Client: A phenylalanine sits among leucines on a helix of my target, a histidine kinase-like ATPase domain protein from an unclassified Synechococcus. I have a 74-residue minibinder for that site.

The target sequence is MDNTINKQKPEKYEAPASMEFWDNFTDFATDQIKHSPLDESRAYKLRLAYEELISNIIRYANNATDQEGDFARLEVSLSIKTIDSKPWLILQTKDNGVQFNPNFYNRSPIDTEQPVAERQIGGLGIFLIEQSVDKATYEWRDNKNVYQLKMSC

The starting binder is MLSREERRELERQAQALIELARRIVAVVRDPEDLRELLADVIALIRDYAREGASEESLEQLRRIRREIEARIAQ

Structure prediction before any mutation:
């Protein structure tokens, strides 16, 4: 019997990658995570990672371009998938902004001889994401950045 | 020779890093990861001081450094 999940609530939210939609992105993820199987501590950590990820996407998608007409688009979705016989909560983002590979779990240490501007927020933000979720992944696919934040349930 | 706008941007960057560092301190458990964060914060203090960040921002980073050092000592 195939129970038709997904008909009761929106499972995706899509909007311009812009601070104007920050509350919408935040409310979507907060509501979806709140109704997930995660306990409060792990739900909080996933929200921390999500907020940092969205903040980075918004920063890189819009501040790197001189074009004003075509804001990058950002889609957020949350699903539960069975991987190796265990349920995983997967929060996924897709954006068509400038390609940005965070190199999860392969960050270089901060070098004190390099300029601040080149080792700034991006490195610490990636570190926060790595420390907050069970697994983070990145893929460049179909001309989009695809990020996944994964929590075992 | 930072312009007025460059100085404002530097201060915004510093404040964002301070918030990030506080959040990382709240989630880090592994002592080795905590020591890595400490090294990062020390380097950020040096770099932002060299770039002319405000004393207020530098003091906030130094407070975070002291928090990390205290947790390592436990």
């Amino acid at each position: 019997m195939d129970n038709t999940i997904n008909k009761q609530k929106p499972e995706k939210y899509e909007a311009p990658a812009s601070m104007e939609f920050w509350d919408n992105f935040t409310d979507f993820a907060t509501d979806q995570i709140k109704h997930s199987p995660l306990d409060e501590s792990r739900a909080y950590k996933l929200r921390l990672a999500y907020e940092e990820l969205i903040s980075n996407i918004i920063r890189y998608a819009n501040n790197a371009t001189d074009q004003e007409g075509d804001f990058a688009r950002l889609e957020v979705s949350l699903s539960i998938k069975t991987i190796d016989s265990k349920p995983w909560l997967i929060l996924q983002t897709k954006d068509n902004g400038v390609q940005f590979n965070p190199n999860f779990y392969n960050r270089s240490p901060i070098d004190t001889e390099q300029p601040v501007a080149e080792r700034q927020i991006g490195g610490l933000g990636i570190f926060l994401i790595e420390q907050s979720v069970d697994k983070a992944t990145y893929e460049w696919r179909d001309n989009k950045n695809v990020y996944q934040l994964k929590m075992s349930c | 020779m930072l312009s007025r706008e460059e100085r404002r941007e530097l201060e915004r960057q510093a404040q964002a890093l301070i918030e990030l560092a506080r959040r990382i301190v709240a989630v880090v458990r592994d002592p080795e990861d905590l020591r890595e964060l400490l090294a990062d914060v020390i380097a950020l203090i040096r770099d932002y001081a060299r770039e002319g960040a405000s004393e207020e921002s530098l003091e906030q980073l130094r407070r975070i450094r002291r928090e990390i050092e205290a947790r390592i000592a436990q």

Consultant: That is the target's Phe127, beside Leu124 and Leu128, with a loop running from Arg107 through Arg119 nearby. The binder faces the site with two helices. Every structure and binding outcome we discuss is computed, not measured.

Client: What does changing the binder's isoleucine 24 to valine do?

Consultant: Ile24 lies in the first helix, against the target's Leu124, Phe127 and Leu128. The edit is predicted to be harmless. Valine keeps Phe127 and Leu128 but gives up Leu124, so the extra carbon seems dispensable. The starting binder remains the best design so far.

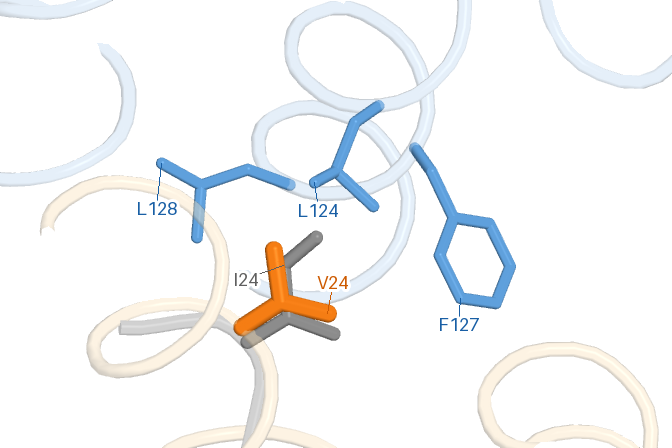
Isoleucine 24 to valine beside the target's Leu124, Phe127 and Leu128, with the old side chain gray, the new one orange and target residues blue. In every panel, a dashed line is a polar contact in that particular model; the text follows the consensus of the predictions, so the two can differ.

Client: And isoleucine 24 to alanine, together with isoleucine 42 to glutamate?

Consultant: Ile24 has those same hydrophobic partners, while Ile42, in the second helix, has no steady target contact. This candidate is predicted to improve binding, and both edits carry forward. Ala24 touches only Phe127, which the binder's Val28 now reaches too, and Glu42 stays clear of the target. A smaller side chain may let the helix settle differently, but neither edit can be credited alone.

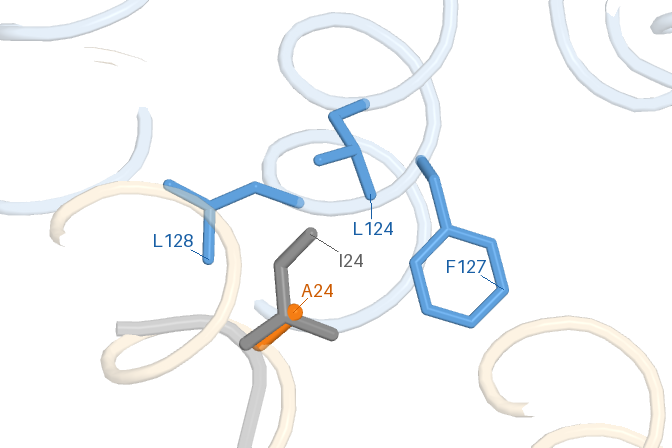
Isoleucine 24 to alanine, with the target's Leu124, Phe127 and Leu128.

Client: What about alanine 26 to glutamate?

Consultant: Ala26, late in the first helix, makes no lasting contact with the target. The edit is predicted to be helpful and joins the best design so far. Glu26 hydrogen-bonds to the target's Tyr44, probably because its longer side chain brings an acceptor within reach of the tyrosine hydroxyl.

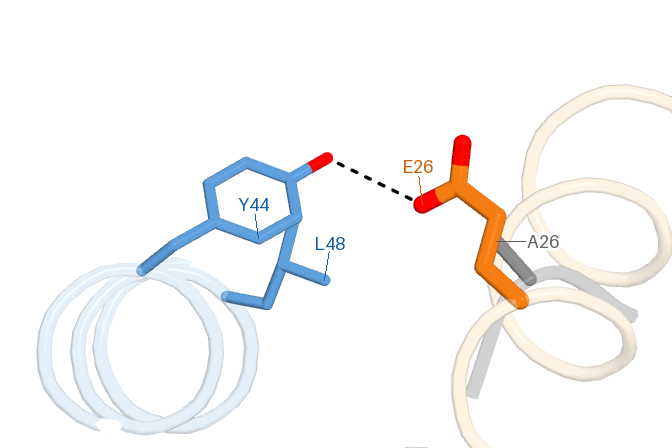
Alanine 26 to glutamate, with the target's Tyr44 and Leu48.

Client: Suppose we change leucine 17 to valine and valine 28 to serine.

Consultant: Leu17, in the first helix, rests against the target's Gln120, Ile121 and Leu124. Val28, in the binder's connecting loop, meets the target's Gln131. The pair is predicted to impair binding severely and is dropped. Val17 retains only Ile121, and Ser28 just grazes Phe127 and Gln131. Lost packing at the loop or valine's poor fit in helices could be responsible, but the effects cannot be separated.

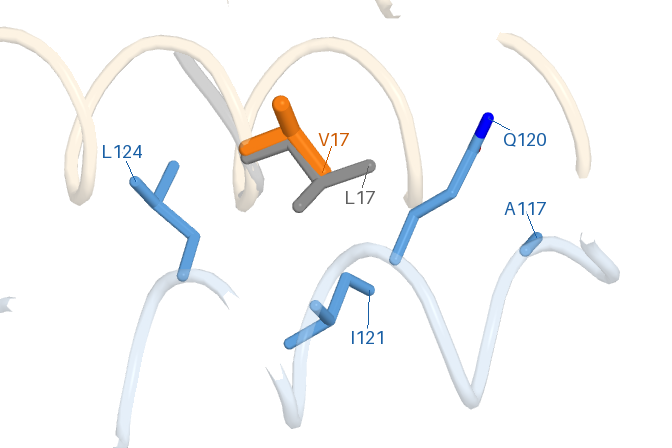
Leucine 17 to valine, with the target's Ala117, Gln120, Ile121 and Leu124.

Client: How does arginine 23 to glutamate fare?

Consultant: Arg23 extends from the first helix across the target's Leu48 and Leu128. Here the edit is predicted to be very harmful, so Arg23 stays. The candidate cannot be placed on the target with confidence, which leaves its contacts and the cause uncertain.

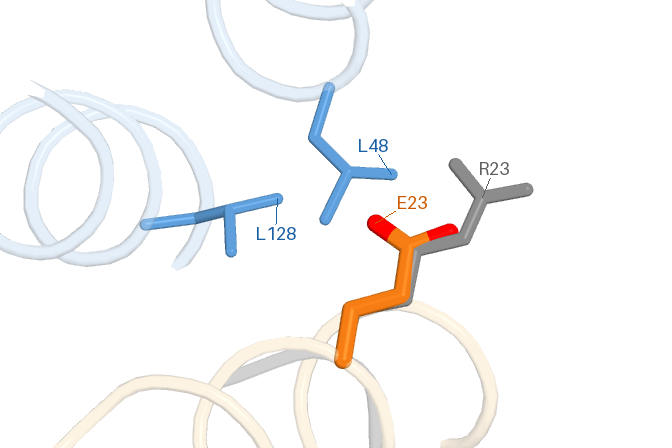
Arginine 23 to glutamate, with the variant laid onto the earlier design's pose beside the target's Leu48 and Leu128.

Client: And glutamine 13 to tryptophan?

Consultant: Gln13, in the first helix, touches Ala117 in the target's loop. The swap is predicted to impair binding greatly and is not kept. Tryptophan reaches Ala117, Glu118 and Ile121, but touching more need not mean fitting better. Its rigid rings may crowd the loop.

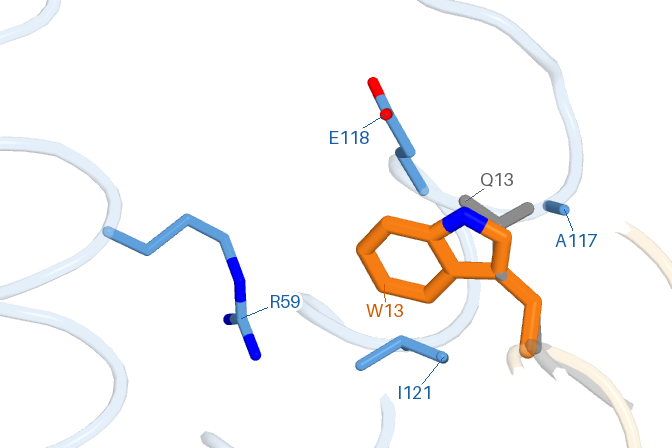
Glutamine 13 to tryptophan, with the target's Arg59, Ala117, Glu118 and Ile121.

Client: What happens with leucine 17 to aspartate?

Consultant: Leu17 still lies against the target's Gln120, Ile121 and Leu124. This edit is predicted to improve binding, giving a new best design so far. Asp17 only brushes Ile121 and Leu124, while the binder's Arg23 gains a hydrogen bond to the target's Tyr44. A small shift in the binder's seating might explain the gain, since the aspartate's own contacts do not.

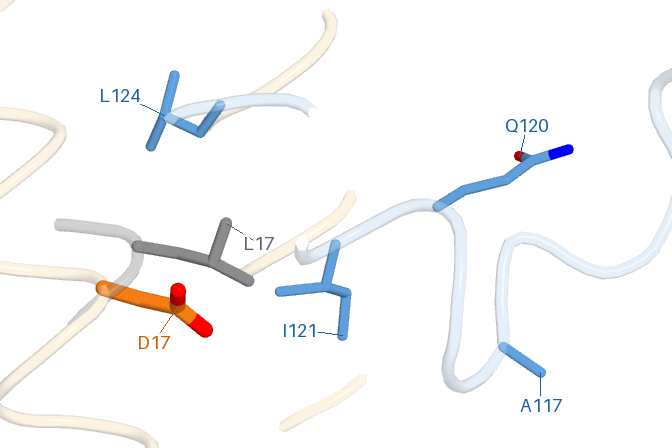
Leucine 17 to aspartate, with the target's Ala117, Gln120, Ile121 and Leu124.

Client: What of arginine 46 to valine?

Consultant: Arg46, in the second helix, has no regular partner on the target. Binding is predicted to stay about the same, and the edit is left out. Valine finds no partner either, as suits a position outside the interface.

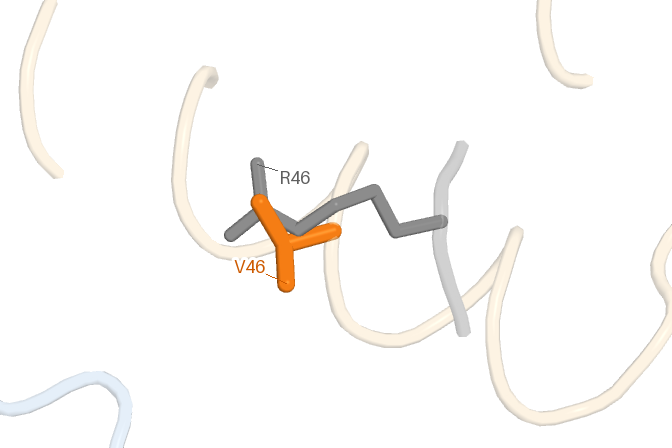
Arginine 46 to valine, with no target residue close enough to draw.

Client: What does arginine 23 to glutamate do in the present design?

Consultant: Arg23 now hydrogen-bonds to the target's Tyr44 as well as lying across Leu48 and Leu128. This time the edit is predicted to be harmless, though it is not adopted. Glu23 loses the hydrogen bond but still meets both leucines, presumably through its carbon stem. The designs differ only at position 17, so Asp17 appears to make the binder more tolerant here, although the earlier pose is uncertain.

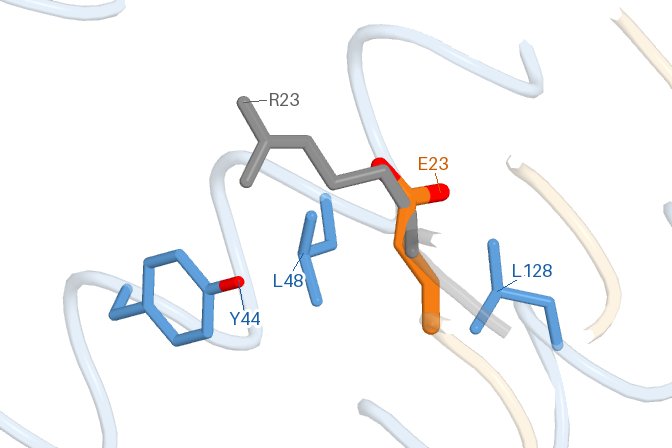
Arginine 23 to glutamate, with the target's Tyr44, Leu48 and Leu128.

Client: How about aspartate 17 to tyrosine with glutamate 36 to glutamine?

Consultant: Asp17 lightly touches the target's Ile121 and Leu124. Glu36, in the second helix, forms a salt bridge with the target's Arg107 and leans on Phe127. Together the edits are predicted to be harmful, and neither is kept. Tyr17 hydrogen-bonds to the Gln120 backbone and contacts Leu124. Gln36 keeps Phe127 but loses the salt bridge, and the bond from Arg23 to the target's Tyr44 disappears. Either the missing charge or the added bulk could be the cost.

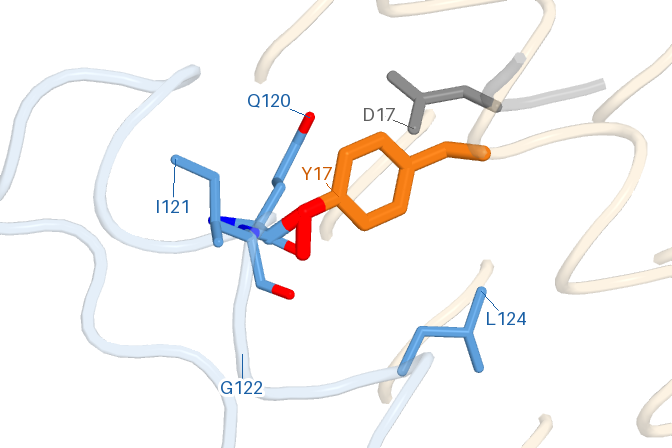
Aspartate 17 to tyrosine, with the target's Gln120, Ile121, Gly122 and Leu124.

Client: And arginine 29 to threonine plus leucine 44 to asparagine?

Consultant: Arg29, in the binder's loop, sits near a like charge, the target's Lys45. Leu44, in the second helix, contacts the target's Ile121. This candidate is predicted to impair binding sharply and is set aside. Thr29 has no steady contact, and Asn44 hydrogen-bonds to the target's Arg119. The binder's Arg12 also approaches the target's Arg59, and Arg23 loses its bond to Tyr44. Putting a polar group in a hydrophobic spot may outweigh the relief from repulsion, though neither edit is isolated.

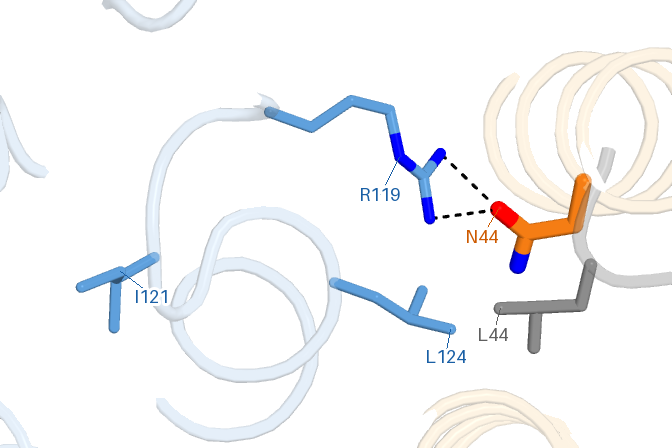
Leucine 44 to asparagine, with the target's Arg119, Ile121 and Leu124.

Client: What does aspartate 47 to leucine do?

Consultant: Asp47, in the second helix, lies against the target's Ile121. Leucine there is predicted to be helpful and enters the best design so far. It nestles against the target's Val116 and Arg119. Elsewhere, Asp17 gains a salt bridge to Arg119, Gln13 meets Val116, and Ala43 meets the target's Ile110. A nonpolar side chain likely suits valine and the arginine's carbon stem better than a carboxylate does, helping the target's loop settle against the binder.

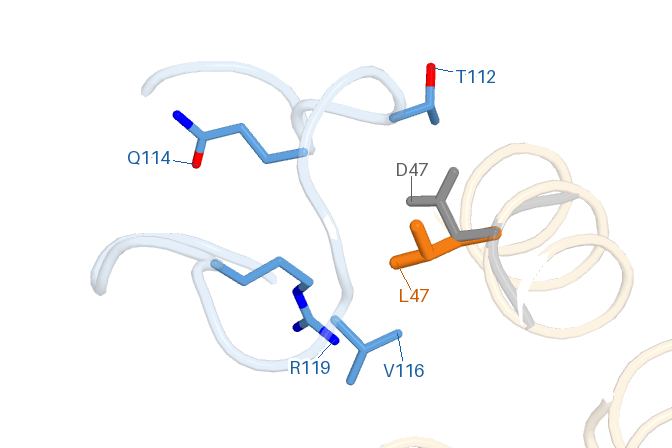
Aspartate 47 to leucine, with the old binder laid onto the new pose beside the target's Thr112, Gln114, Val116 and Arg119.

Client: What about arginine 12 to glutamate?

Consultant: Arg12, in the first helix, has no steady target contact. Reversing its charge is predicted to be neutral, and the edit is not retained. Glu12 is just as unengaged, which probably explains the indifference.

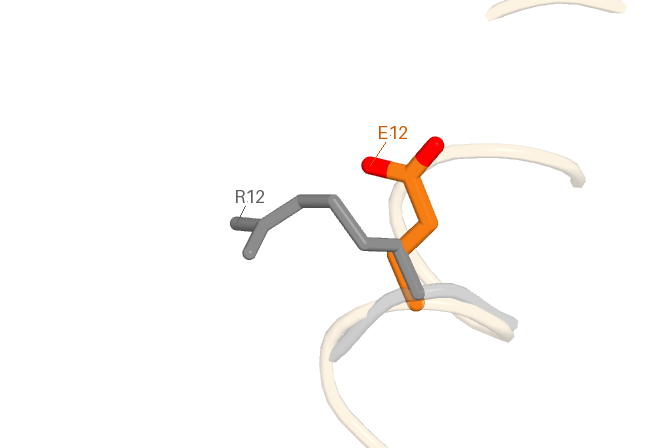
Arginine 12 to glutamate, with no target residue near enough to draw.

Client: And glutamine 13 to alanine?

Consultant: Gln13 now rests on the target's Val116. The edit is predicted to leave binding essentially unchanged, so glutamine stays. Alanine only skims Val116, and Arg23 loses its bond to the target's Tyr44. Position 13 seems to tolerate trimming far better than the bulk of tryptophan.

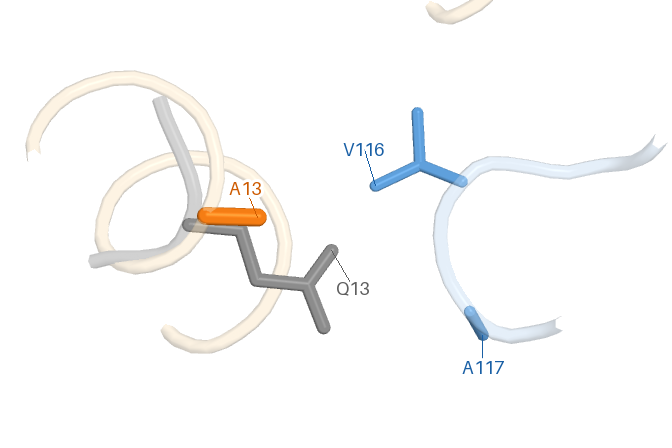
Glutamine 13 to alanine, with the target's Val116 and Ala117.

Client: How does arginine 29 to glutamate fare?

Consultant: Arg29 remains close to the target's positive Lys45. The edit is predicted to be harmless, with no clear gain, and is not carried forward. Glu29 forms a salt bridge with Lys45, and the binder's Val28 picks up Phe127 and Gln131. Water may screen charges at this edge, making the pairing worth little.

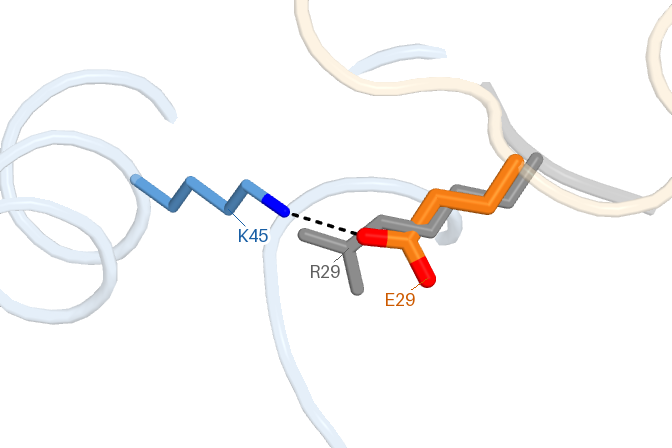
Arginine 29 to glutamate, with the target's Lys45.

Client: And alanine 21 to valine with leucine 44 to phenylalanine?

Consultant: Ala21, in the first helix, has only a glancing contact with the target's Leu124, and Leu44 now sits against the target's Ile110. The combination is predicted to impair binding and is dropped. Val21 presses on Leu124, Phe44 touches both Ile110 and Leu124, and Arg23 loses its bond to the target's Tyr44. Two larger side chains may overfill the space around Leu124, though either could be responsible alone.

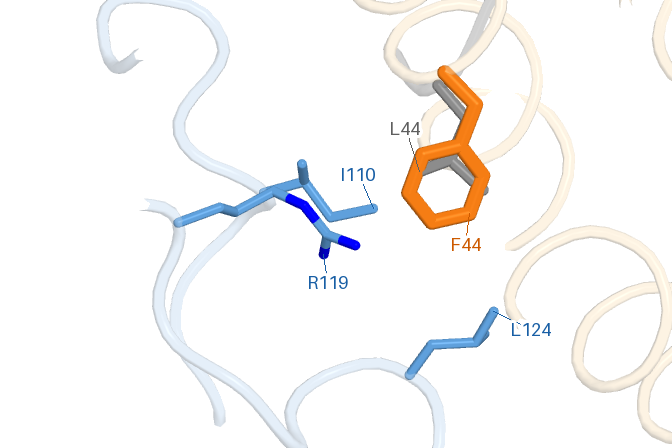
Leucine 44 to phenylalanine, with the target's Ile110, Arg119 and Leu124.

Client: Which design comes out best overall?

Consultant: The one combining leucine 17 to aspartate, isoleucine 24 to alanine, alanine 26 to glutamate, isoleucine 42 to glutamate and aspartate 47 to leucine. It is predicted to bind far better than the starting binder, with a confidently modelled interface.

Its sequence is MLSREERRELERQAQADIELARRAVEVVRDPEDLRELLADVEALIRLYAREGASEESLEQLRRIRREIEARIAQ

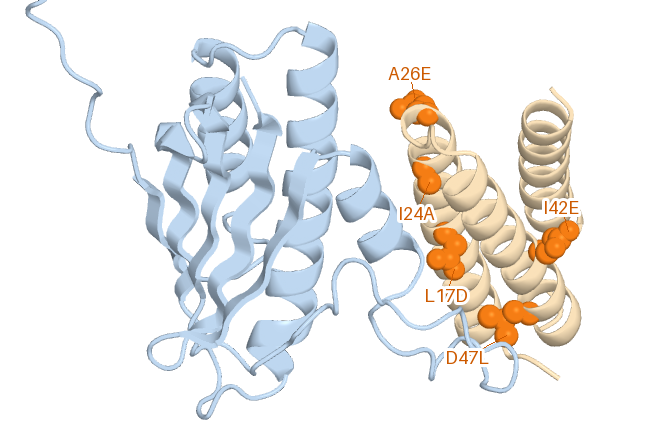
The final complex, with the target pale blue, the binder pale orange and side chains that differ from the start as orange spheres.

Client: So what does this target want from a binder?

Consultant: The predictions favor modestly sized nonpolar side chains over its hydrophobic helix, with the binder's Leu20 against Leu124 and Gly125, and Ala24 and Leu37 against Phe127. Along the target's loop they favor leucine at binder position 47, joining Tyr48 at Val116, while Ala43 and Leu44 cover Ile110.

Around that core, the favored design places acidic residues: Glu26 at the target's Tyr44, Asp33 at Gln131, Glu36 and Asp40 at Arg107, and Asp17 at Arg119. Of these, only Glu26 and Asp17 have support from single edits. The binder's Arg23 spans the target's Leu48 and Leu128 and is safer kept, since its replacement depends on context. Charge reversals at binder positions 12 and 29, and valine at 46, offer no predicted gain.

The predictions argue against tryptophan at binder position 13. More tentatively, because the edits come in pairs, they disfavor enlarging 21 and 44 together, putting a polar residue at 28 or 44, using valine or tyrosine at 17, and removing the charge at 36.